Nanobody substitutions against a Lactobacillus bacteriocin immunity protein

Our target was a bacteriocin immunity protein from Lactobacillus, or possibly one domain of it. The site was a largely polar, acidic stretch of helical surface with an adjoining loop.

The target sequence: MRLKQSLKEILEKVTLKNEAEQDLVNQAIVELDKGEYEPKVQKQLRDAFNKLVLQGKISKEGLSFFEELSKPNFDVDLALSSMTWFN

The starting nanobody: QVQLQESGGGLVQAGGSLRLSCTASGRGPIIMLMGWFRQAPGKEREFVATVATYKDSTDYADSVKGRFTISRDNAKNTVYLQMNSLKPEDTAVYYCAASQRVIRRNIEEYKYWGQGTQVTVSS

Modelled complex:
Amino acid sequence: MRLKQSLKEILEKVTLKNEAEQDLVNQAIVELDKGEYEPKVQKQLRDAFNKLVLQGKISKEGLSFFEELSKPNFDVDLALSSMTWFN
Amino acid sequence: QVQLQESGGGLVQAGGSLRLSCTASGRGPIIMLMGWFRQAPGKEREFVATVATYKDSTDYADSVKGRFTISRDNAKNTVYLQMNSLKPEDTAVYYCAASQRVIRRNIEEYKYWGQGTQVTVSS
């Protein structure tokens, strides 16, 4: 059985090359550090990335992260991933 | 754009102390790390210390552990480097640096730099 990481801990491991995409992740980290409700922050982050997708401004790496973020078991599936954005 | 301004350099005798300051200003991406690198004459710029802007988390080069302390004042967007027990080999230009990422020691991740402040430690 794998221990669940907090959303903040997961996001701190995320490094996206696109600066605007990384800013969205960093904003979420800062809100979580202030004690904001985790499901609210996750939804806001997902919505922000979805905006980039709809505008055609998402990078390939950013799209992969958005797809993982949108899965029902994000925190579990992300912990098993060895994808590039976890560098 | 994010701008960094260092202060506090100078000449000091070996065994002495100095306190460096670095203030961030301007518009730019969310900065996650602020820290210090240094460059001695004829040498490559090297990592000294870094602190996270959003939590109490610091890292130090082995050569300065126990002698240097990095701290932050988020209300002033300022980081400090308290340098104690200074040695002649600490002589260098000290650069404040800032990163959008939480990768602490890799100089390539620090995209924002100050102009540097000279620290000279005489024996």

All the structures and binding effects here, however believable, were computed and never measured. Residues are numbered sequentially along each chain, without an antibody numbering scheme.

At the start, the binder's CDR1 laid Ile30 and Met32 against the target helix around Asn26. In CDR2, Tyr54 and Lys55 met the target's Glu12, the lysine through a salt bridge. CDR3 covered the target's Thr15, Glu19 and Gln22. Each round changed the running best, which began as this design.

Round one was I30P + R101K. The binder's Ile30 had rested on the target's Asp23, Asn26 and Gln27, with a backbone hydrogen bond to Asp23. Arg101, in CDR3, had touched the target's Thr15 and Gln22 and hydrogen-bonded to the backbone of Leu16 and Lys17. Predicted binding was far weaker, and no reliable pose emerged. Proline lacks a backbone NH and may have broken the bond to Asp23, though neither substitution was tested alone.

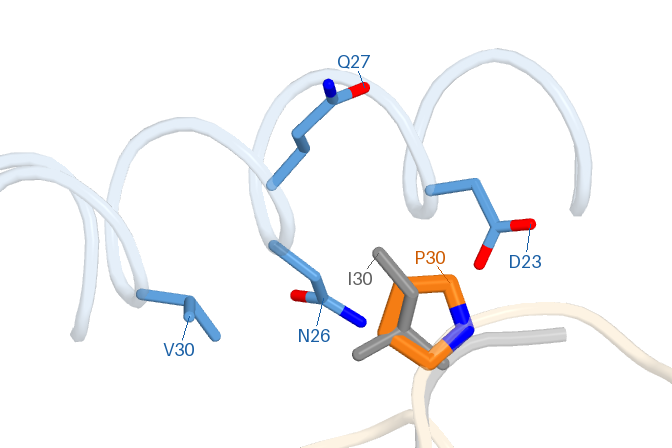
I30P is overlaid on the earlier pose, with the old side chain gray, the new one orange, and target Asp23, Asn26, Gln27 and Val30 blue. Here and below, any dashes link polar atoms that lie close in one sampled model; a bond that most other predictions lack is treated as absent in the text.

Round two, R101L, replaced only the arginine that reached the target's loop backbone. It was predicted to be harmless but no improvement, so the starting design stayed. Leucine kept the contacts with the target's Thr15 and Gln22 without the hydrogen bonds, suggesting that arginine's bonds and charge had brought little net benefit.

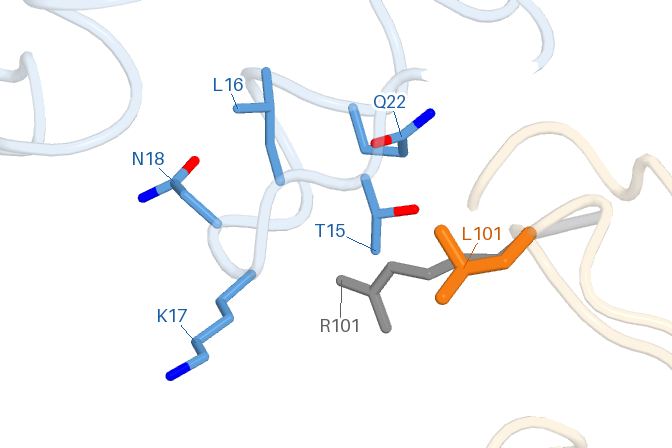
R101L is shown beside target Thr15, Leu16, Lys17 and Gln22.

Round three, R101Y + V102N, changed that arginine and its neighbor Val102, which had grazed the target's Glu12. The pair was predicted to bind far better and became the running best. Tyr101 kept the bonds to the target's loop backbone and lay against Leu16 as well as Thr15 and Gln22, while Asn102 only brushed the target's Glu12 and Ile29. A broad ring with a polar tip plausibly suited the loop, but this round could not divide the credit.

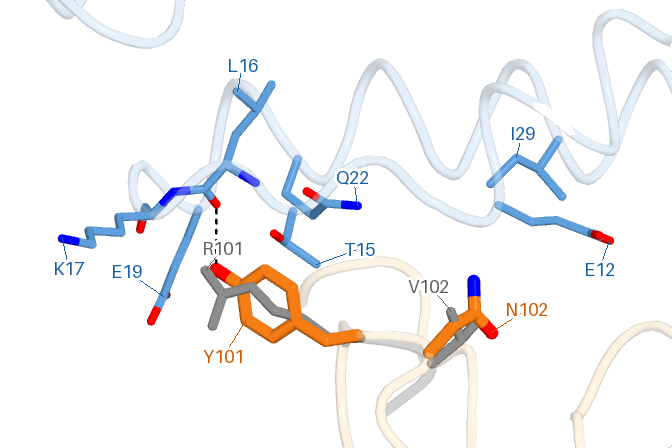
R101Y + V102N appears with target Glu12, Thr15, Leu16, Lys17, Gln22 and Ile29.

In round four came Y54L + N102G. The binder's Tyr54 had hydrogen-bonded to the target's Glu12 and lain across Glu12, Ile29 and Asp33, while Asn102 was only in light contact. The calculation strongly disfavored the pair and could not place the binder with confidence. Losing the ring and hydroxyl, loosening CDR3 with glycine, or both could have been responsible.

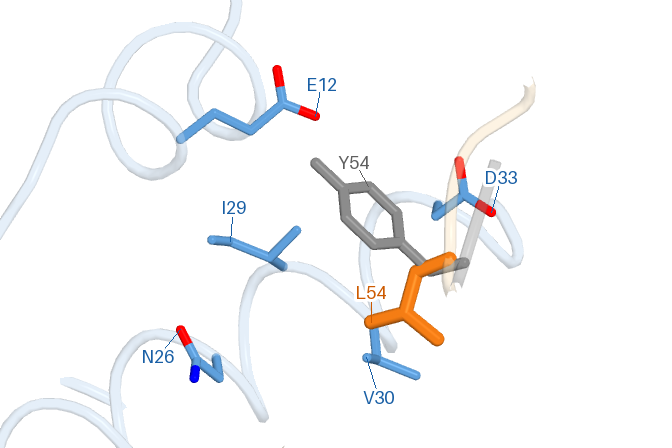
Y54L is overlaid on the earlier pose near target Glu12, Ile29 and Asp33.

Round five made I30L + M32G in CDR1. Ile30 now had backbone bonds to the target's Asp23 and Asn26 and touched Asn26 and Gln27, and Met32 covered the target's Asn26 and Ile29. This variant was predicted to bind much worse. It had no dependable pose, perhaps because glycine left a gap over the helix or because leucine's different branching fitted poorly.

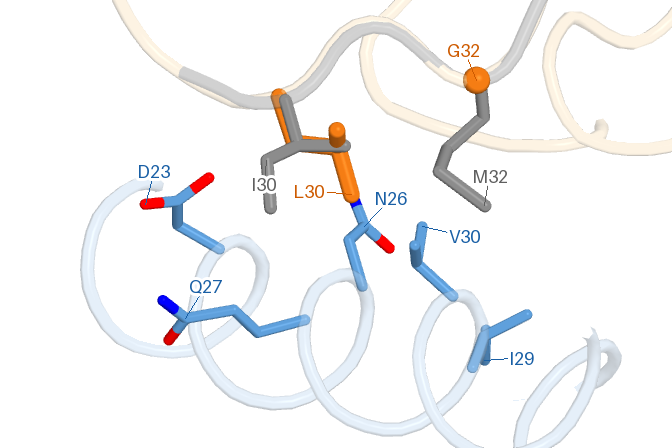
I30L + M32G is overlaid on the earlier pose near target Asp23, Asn26, Gln27 and Ile29.

Round six, N102G + Y112V, altered CDR3 residues at the fringe of the interface, Asn102 near the target's Glu12 and Ile29 and Tyr112 near its Glu19. Predicted binding was much weaker. The binder took a different pose, with the Gly102 backbone bonded to the target's Gln27 and Val112 making no lasting contact. One or both old residues may have helped shape the loop.

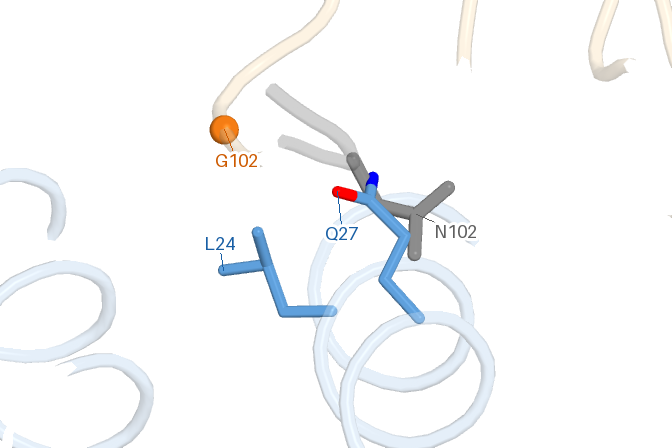
N102G is shown near target Leu24 and Gln27, with the old binder overlaid on the new pose.

Round seven was I103Y, at a CDR3 isoleucine that leaned on the target's Thr15. The substitution was predicted to be very harmful. Tyrosine touched the same threonine, so the contacts did not explain the loss.

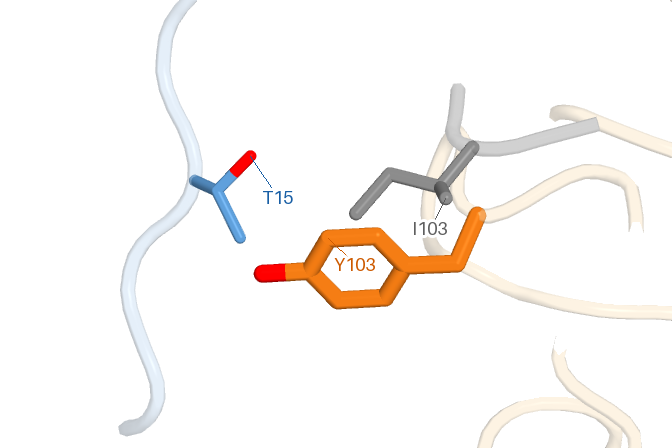
I103Y is shown beside target Thr15.

Round eight combined I30P + Y54E, replacing the isoleucine bonded to the target's Asp23 and Asn26 and the tyrosine spanning its Glu12, Ile29 and Asp33. The design was predicted to bind far worse, with no convincing pose. Proline could have disrupted the backbone bonding, and glutamate would probably be repelled by the target's nearby acids.

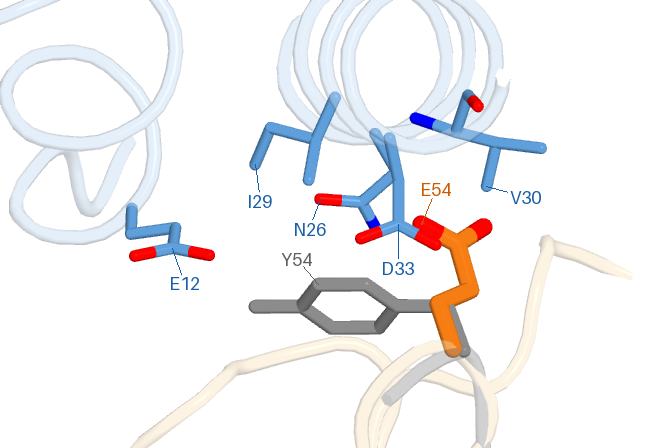
Y54E is overlaid on the earlier pose near target Glu12, Ile29 and Asp33.

Round nine, E109A, removed a CDR3 glutamate that had no persistent contact with the target. Predicted binding was stronger, and this became the running best. Ala109 and the binder's Glu108 now touched the target's Phe86, and Tyr101 reached the target's Trp85. Shedding a negative charge may have eased the approach to an acidic surface.

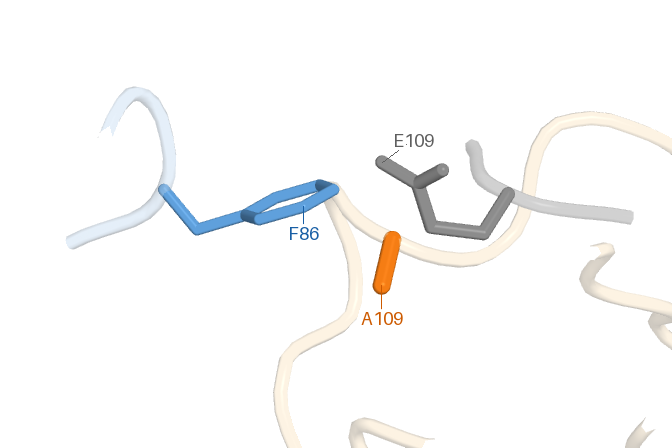
E109A is shown beside target Phe86.

Round ten was Q100I, in CDR3, where Gln100 by now held only a backbone hydrogen bond to the target's Asn26. The calculation favored it, and it was carried forward. Ile100 kept that bond and settled against the target's Glu19 and Gln22, probably using the nonpolar stems of those polar side chains. Elsewhere, the binder's Pro29 gained packing against the target's Asp23 as Ile30 lost it, and Asn102 eased away from the target's Glu12.

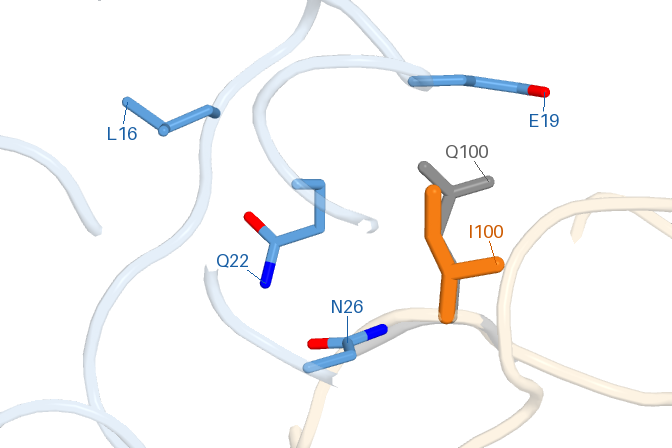
Q100I appears with target Leu16, Glu19, Gln22 and Asn26.

Round eleven brought A109R + Y112I. Ala109 had touched the target's Phe86, and Tyr112 had come to hydrogen-bond with the target's Glu19. The pair was predicted to bind better and became the running best. Arg109 lay against the target's Thr15, while Ile112 had no regular partner. The binder's Asn102 regained the target's Glu12, and Ile103 traded the target's Phe86 for Asn87. Positive charge may have suited the acidic site, but the two substitutions were not separated.

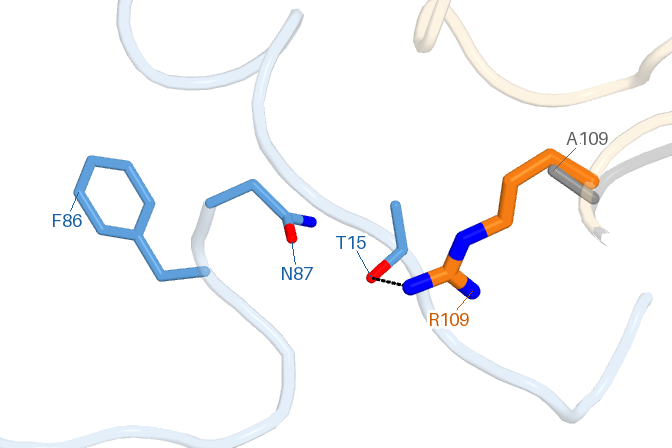
A109R appears with target Thr15, Phe86 and Asn87.

Round twelve, Y101R, restored arginine where tyrosine had covered the target's Thr15, Leu16 and Gln22 and bonded to the Leu16 backbone. Predicted binding was far weaker. Arginine bonded to the target's Leu16 and Lys17 backbone but rested on Lys17 instead of Leu16, and the binder's Pro29, Asn102 and Ile103 each lost contact area. The ring's fit apparently mattered more than extra hydrogen bonding.

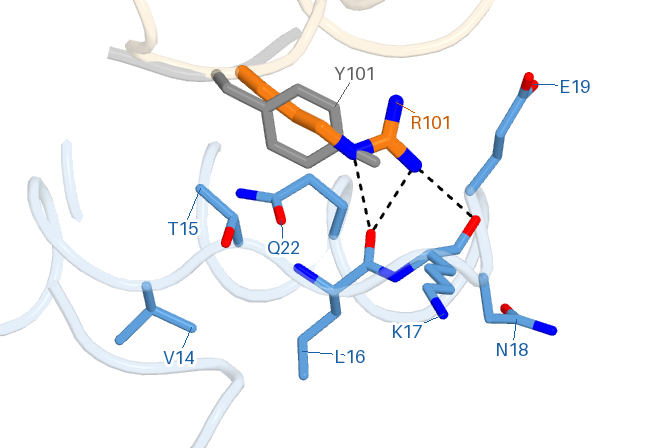
Y101R appears with target Thr15, Leu16, Lys17 and Gln22.

Round thirteen, Y101T, put a short side chain in place of that same loop-covering tyrosine. It was strongly disfavored by the calculation. Threonine touched only the target's Thr15, so a hydroxyl seemed to be of little use without the ring's reach.

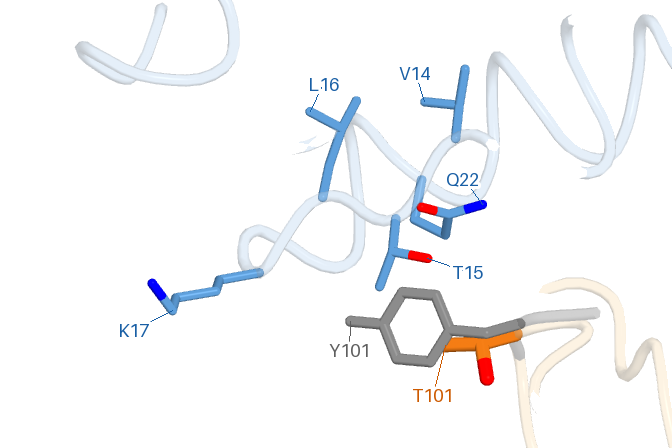
Y101T is shown beside target Thr15, Leu16, Lys17 and Gln22.

In round fourteen, Y54K placed a positive charge where tyrosine had spanned the target's Glu12, Ile29 and Asp33. The variant was predicted to bind much worse, and its placement was uncertain. A complementary charge apparently could not replace a rigid ring lying over the target's Ile29.

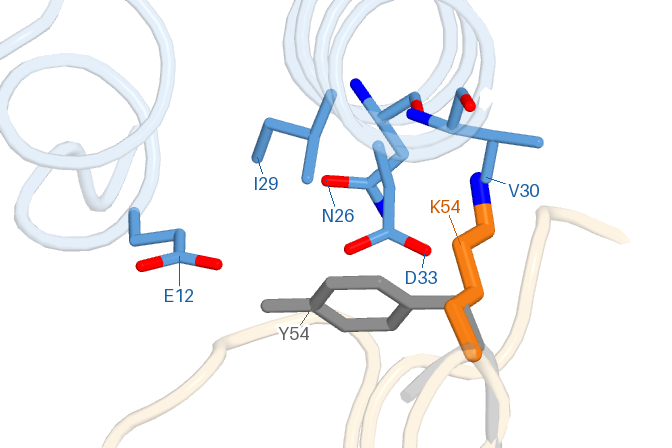
Y54K is overlaid on the earlier pose near target Glu12, Ile29 and Asp33.

Round fifteen was I30F, enlarging the CDR1 side chain that rested on the target's Asn26 and Gln27. This was predicted to be very harmful. The backbone bonds to the target's Asp23 and Asn26 survived, but the side chain exchanged Gln27 for the target's Val30. The ring may have been too bulky for isoleucine's seat.

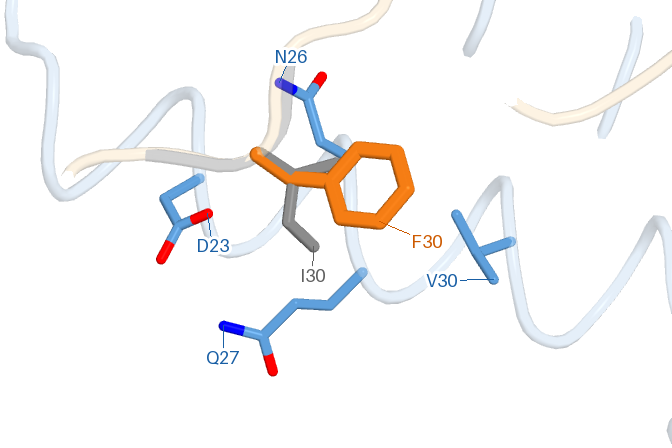
I30F appears with target Asp23, Asn26, Gln27 and Val30.

Round sixteen, Y54A, cut the tyrosine over the target's Glu12, Ile29 and Asp33 down to a methyl group. Predicted binding was much weaker. Alanine only skimmed Asp33, and although the binder's Ile30 picked up the target's Val30, that seemingly could not offset the lost packing and hydrogen bond.

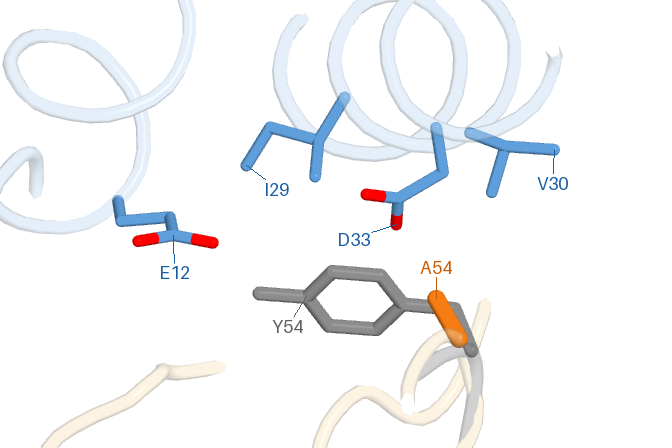
Y54A appears with target Glu12, Ile29, Val30 and Asp33.

Round seventeen, N102S, shortened the asparagine that now lay against the target's Glu12. The calculation strongly disfavored it and found no trustworthy pose. Since valine had supported a pose here and both glycine variants had fared badly, the position may need some bulk, although its modest contact did not explain so large an effect.

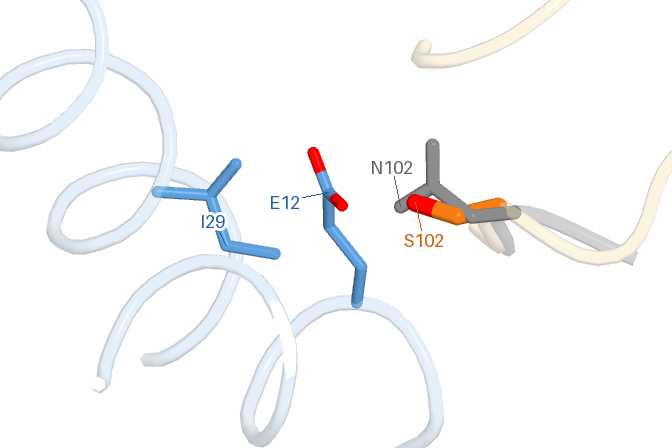
N102S is overlaid on the earlier pose near target Glu12 and Ile29.

Round eighteen, Y54F + Y101N, changed the tyrosines bonded to the target's Glu12 and to its Leu16 backbone. The design was predicted to bind far worse. Phe54 lost Glu12, lay on the target's Ile29, Val30 and Asp33, and made a backbone bond to its Lys8, while Asn101 reached only the target's Thr15. The binder's Pro29 left the target's Glu19 and Asp23, though Lys55 and Asn102 found new interactions with Glu12. Shortening position 101 had already been costly alone, so the value of the Tyr54 hydroxyl remained unsettled.

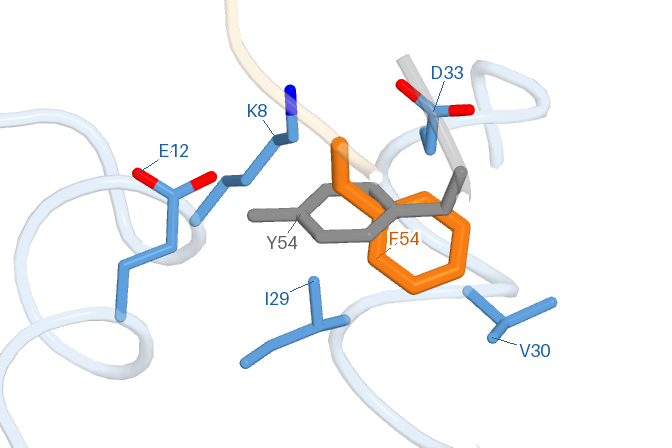
Y54F appears with target Lys8, Glu12, Ile29, Val30 and Asp33.

Round nineteen was I100Q + R109A, where Ile100 had lain against the target's Glu19 and Gln22 and Arg109 against its Thr15. Predicted binding was far weaker. Gln100 kept isoleucine's contacts and added a bond to the target's Glu19 backbone, but Ala109 had no stable partner, and the binder's Pro29, Asn102 and Ile103 lost some packing. Both reversions may have contributed, though only isoleucine's advantage had been isolated, in round ten.

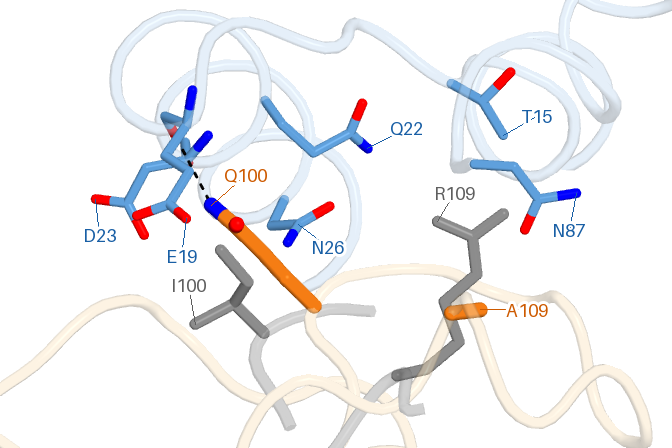
I100Q + R109A appears with target Thr15, Glu19, Gln22, Asn26 and Asn87.

The best design overall came from round eleven and carried Q100I + R101Y + V102N + E109R + Y112I relative to the start. It was predicted to bind far better than the starting nanobody, with a confidently modelled interface.

Its sequence: QVQLQESGGGLVQAGGSLRLSCTASGRGPIIMLMGWFRQAPGKEREFVATVATYKDSTDYADSVKGRFTISRDNAKNTVYLQMNSLKPEDTAVYYCAASIYNIRRNIERYKIWGQGTQVTVSS

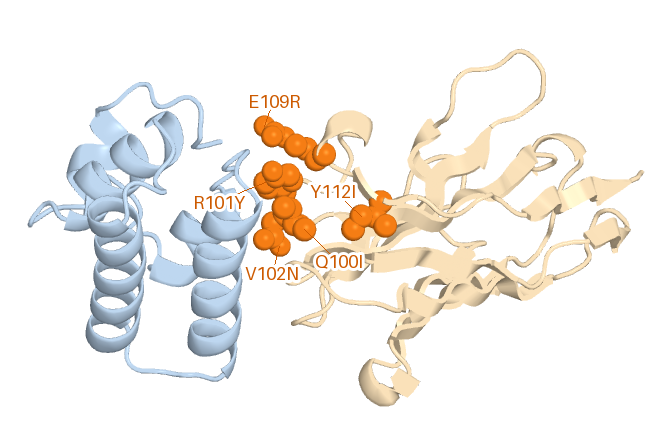
The whole final complex shows the target in pale blue and the binder in pale orange, with side chains that differ from the start as orange spheres.

So what did this target want from a binder? Along its helical surface, the predictions favored keeping CDR1 and CDR2 as they were. That meant a compact, branched Ile30 with its backbone free to bond to the target's Asp23 and Asn26, with Pro29 and Met32 packed alongside. It also meant the ring of Tyr54 over the target's Ile29 and Asp33, with its hydroxyl and Lys55 both meeting the target's Glu12.

In CDR3, the predictions favored a hydrophobic isoleucine at 100, a tyrosine at 101 that both covered the target's loop and bonded to its backbone, asparagine over smaller residues at 102, and isoleucine over tyrosine at 103. At 109 they favored removing the acid, with arginine doing well in company with Ile112. They disfavored shrinking either key tyrosine, swapping either for a charged side chain, and putting rings at 30 or 103, as well as every combination that introduced proline or glycine. Even on this polar, acidic site, the calculation generally preferred a close-fitting side chain to one that merely offered a charge or another hydrogen bond.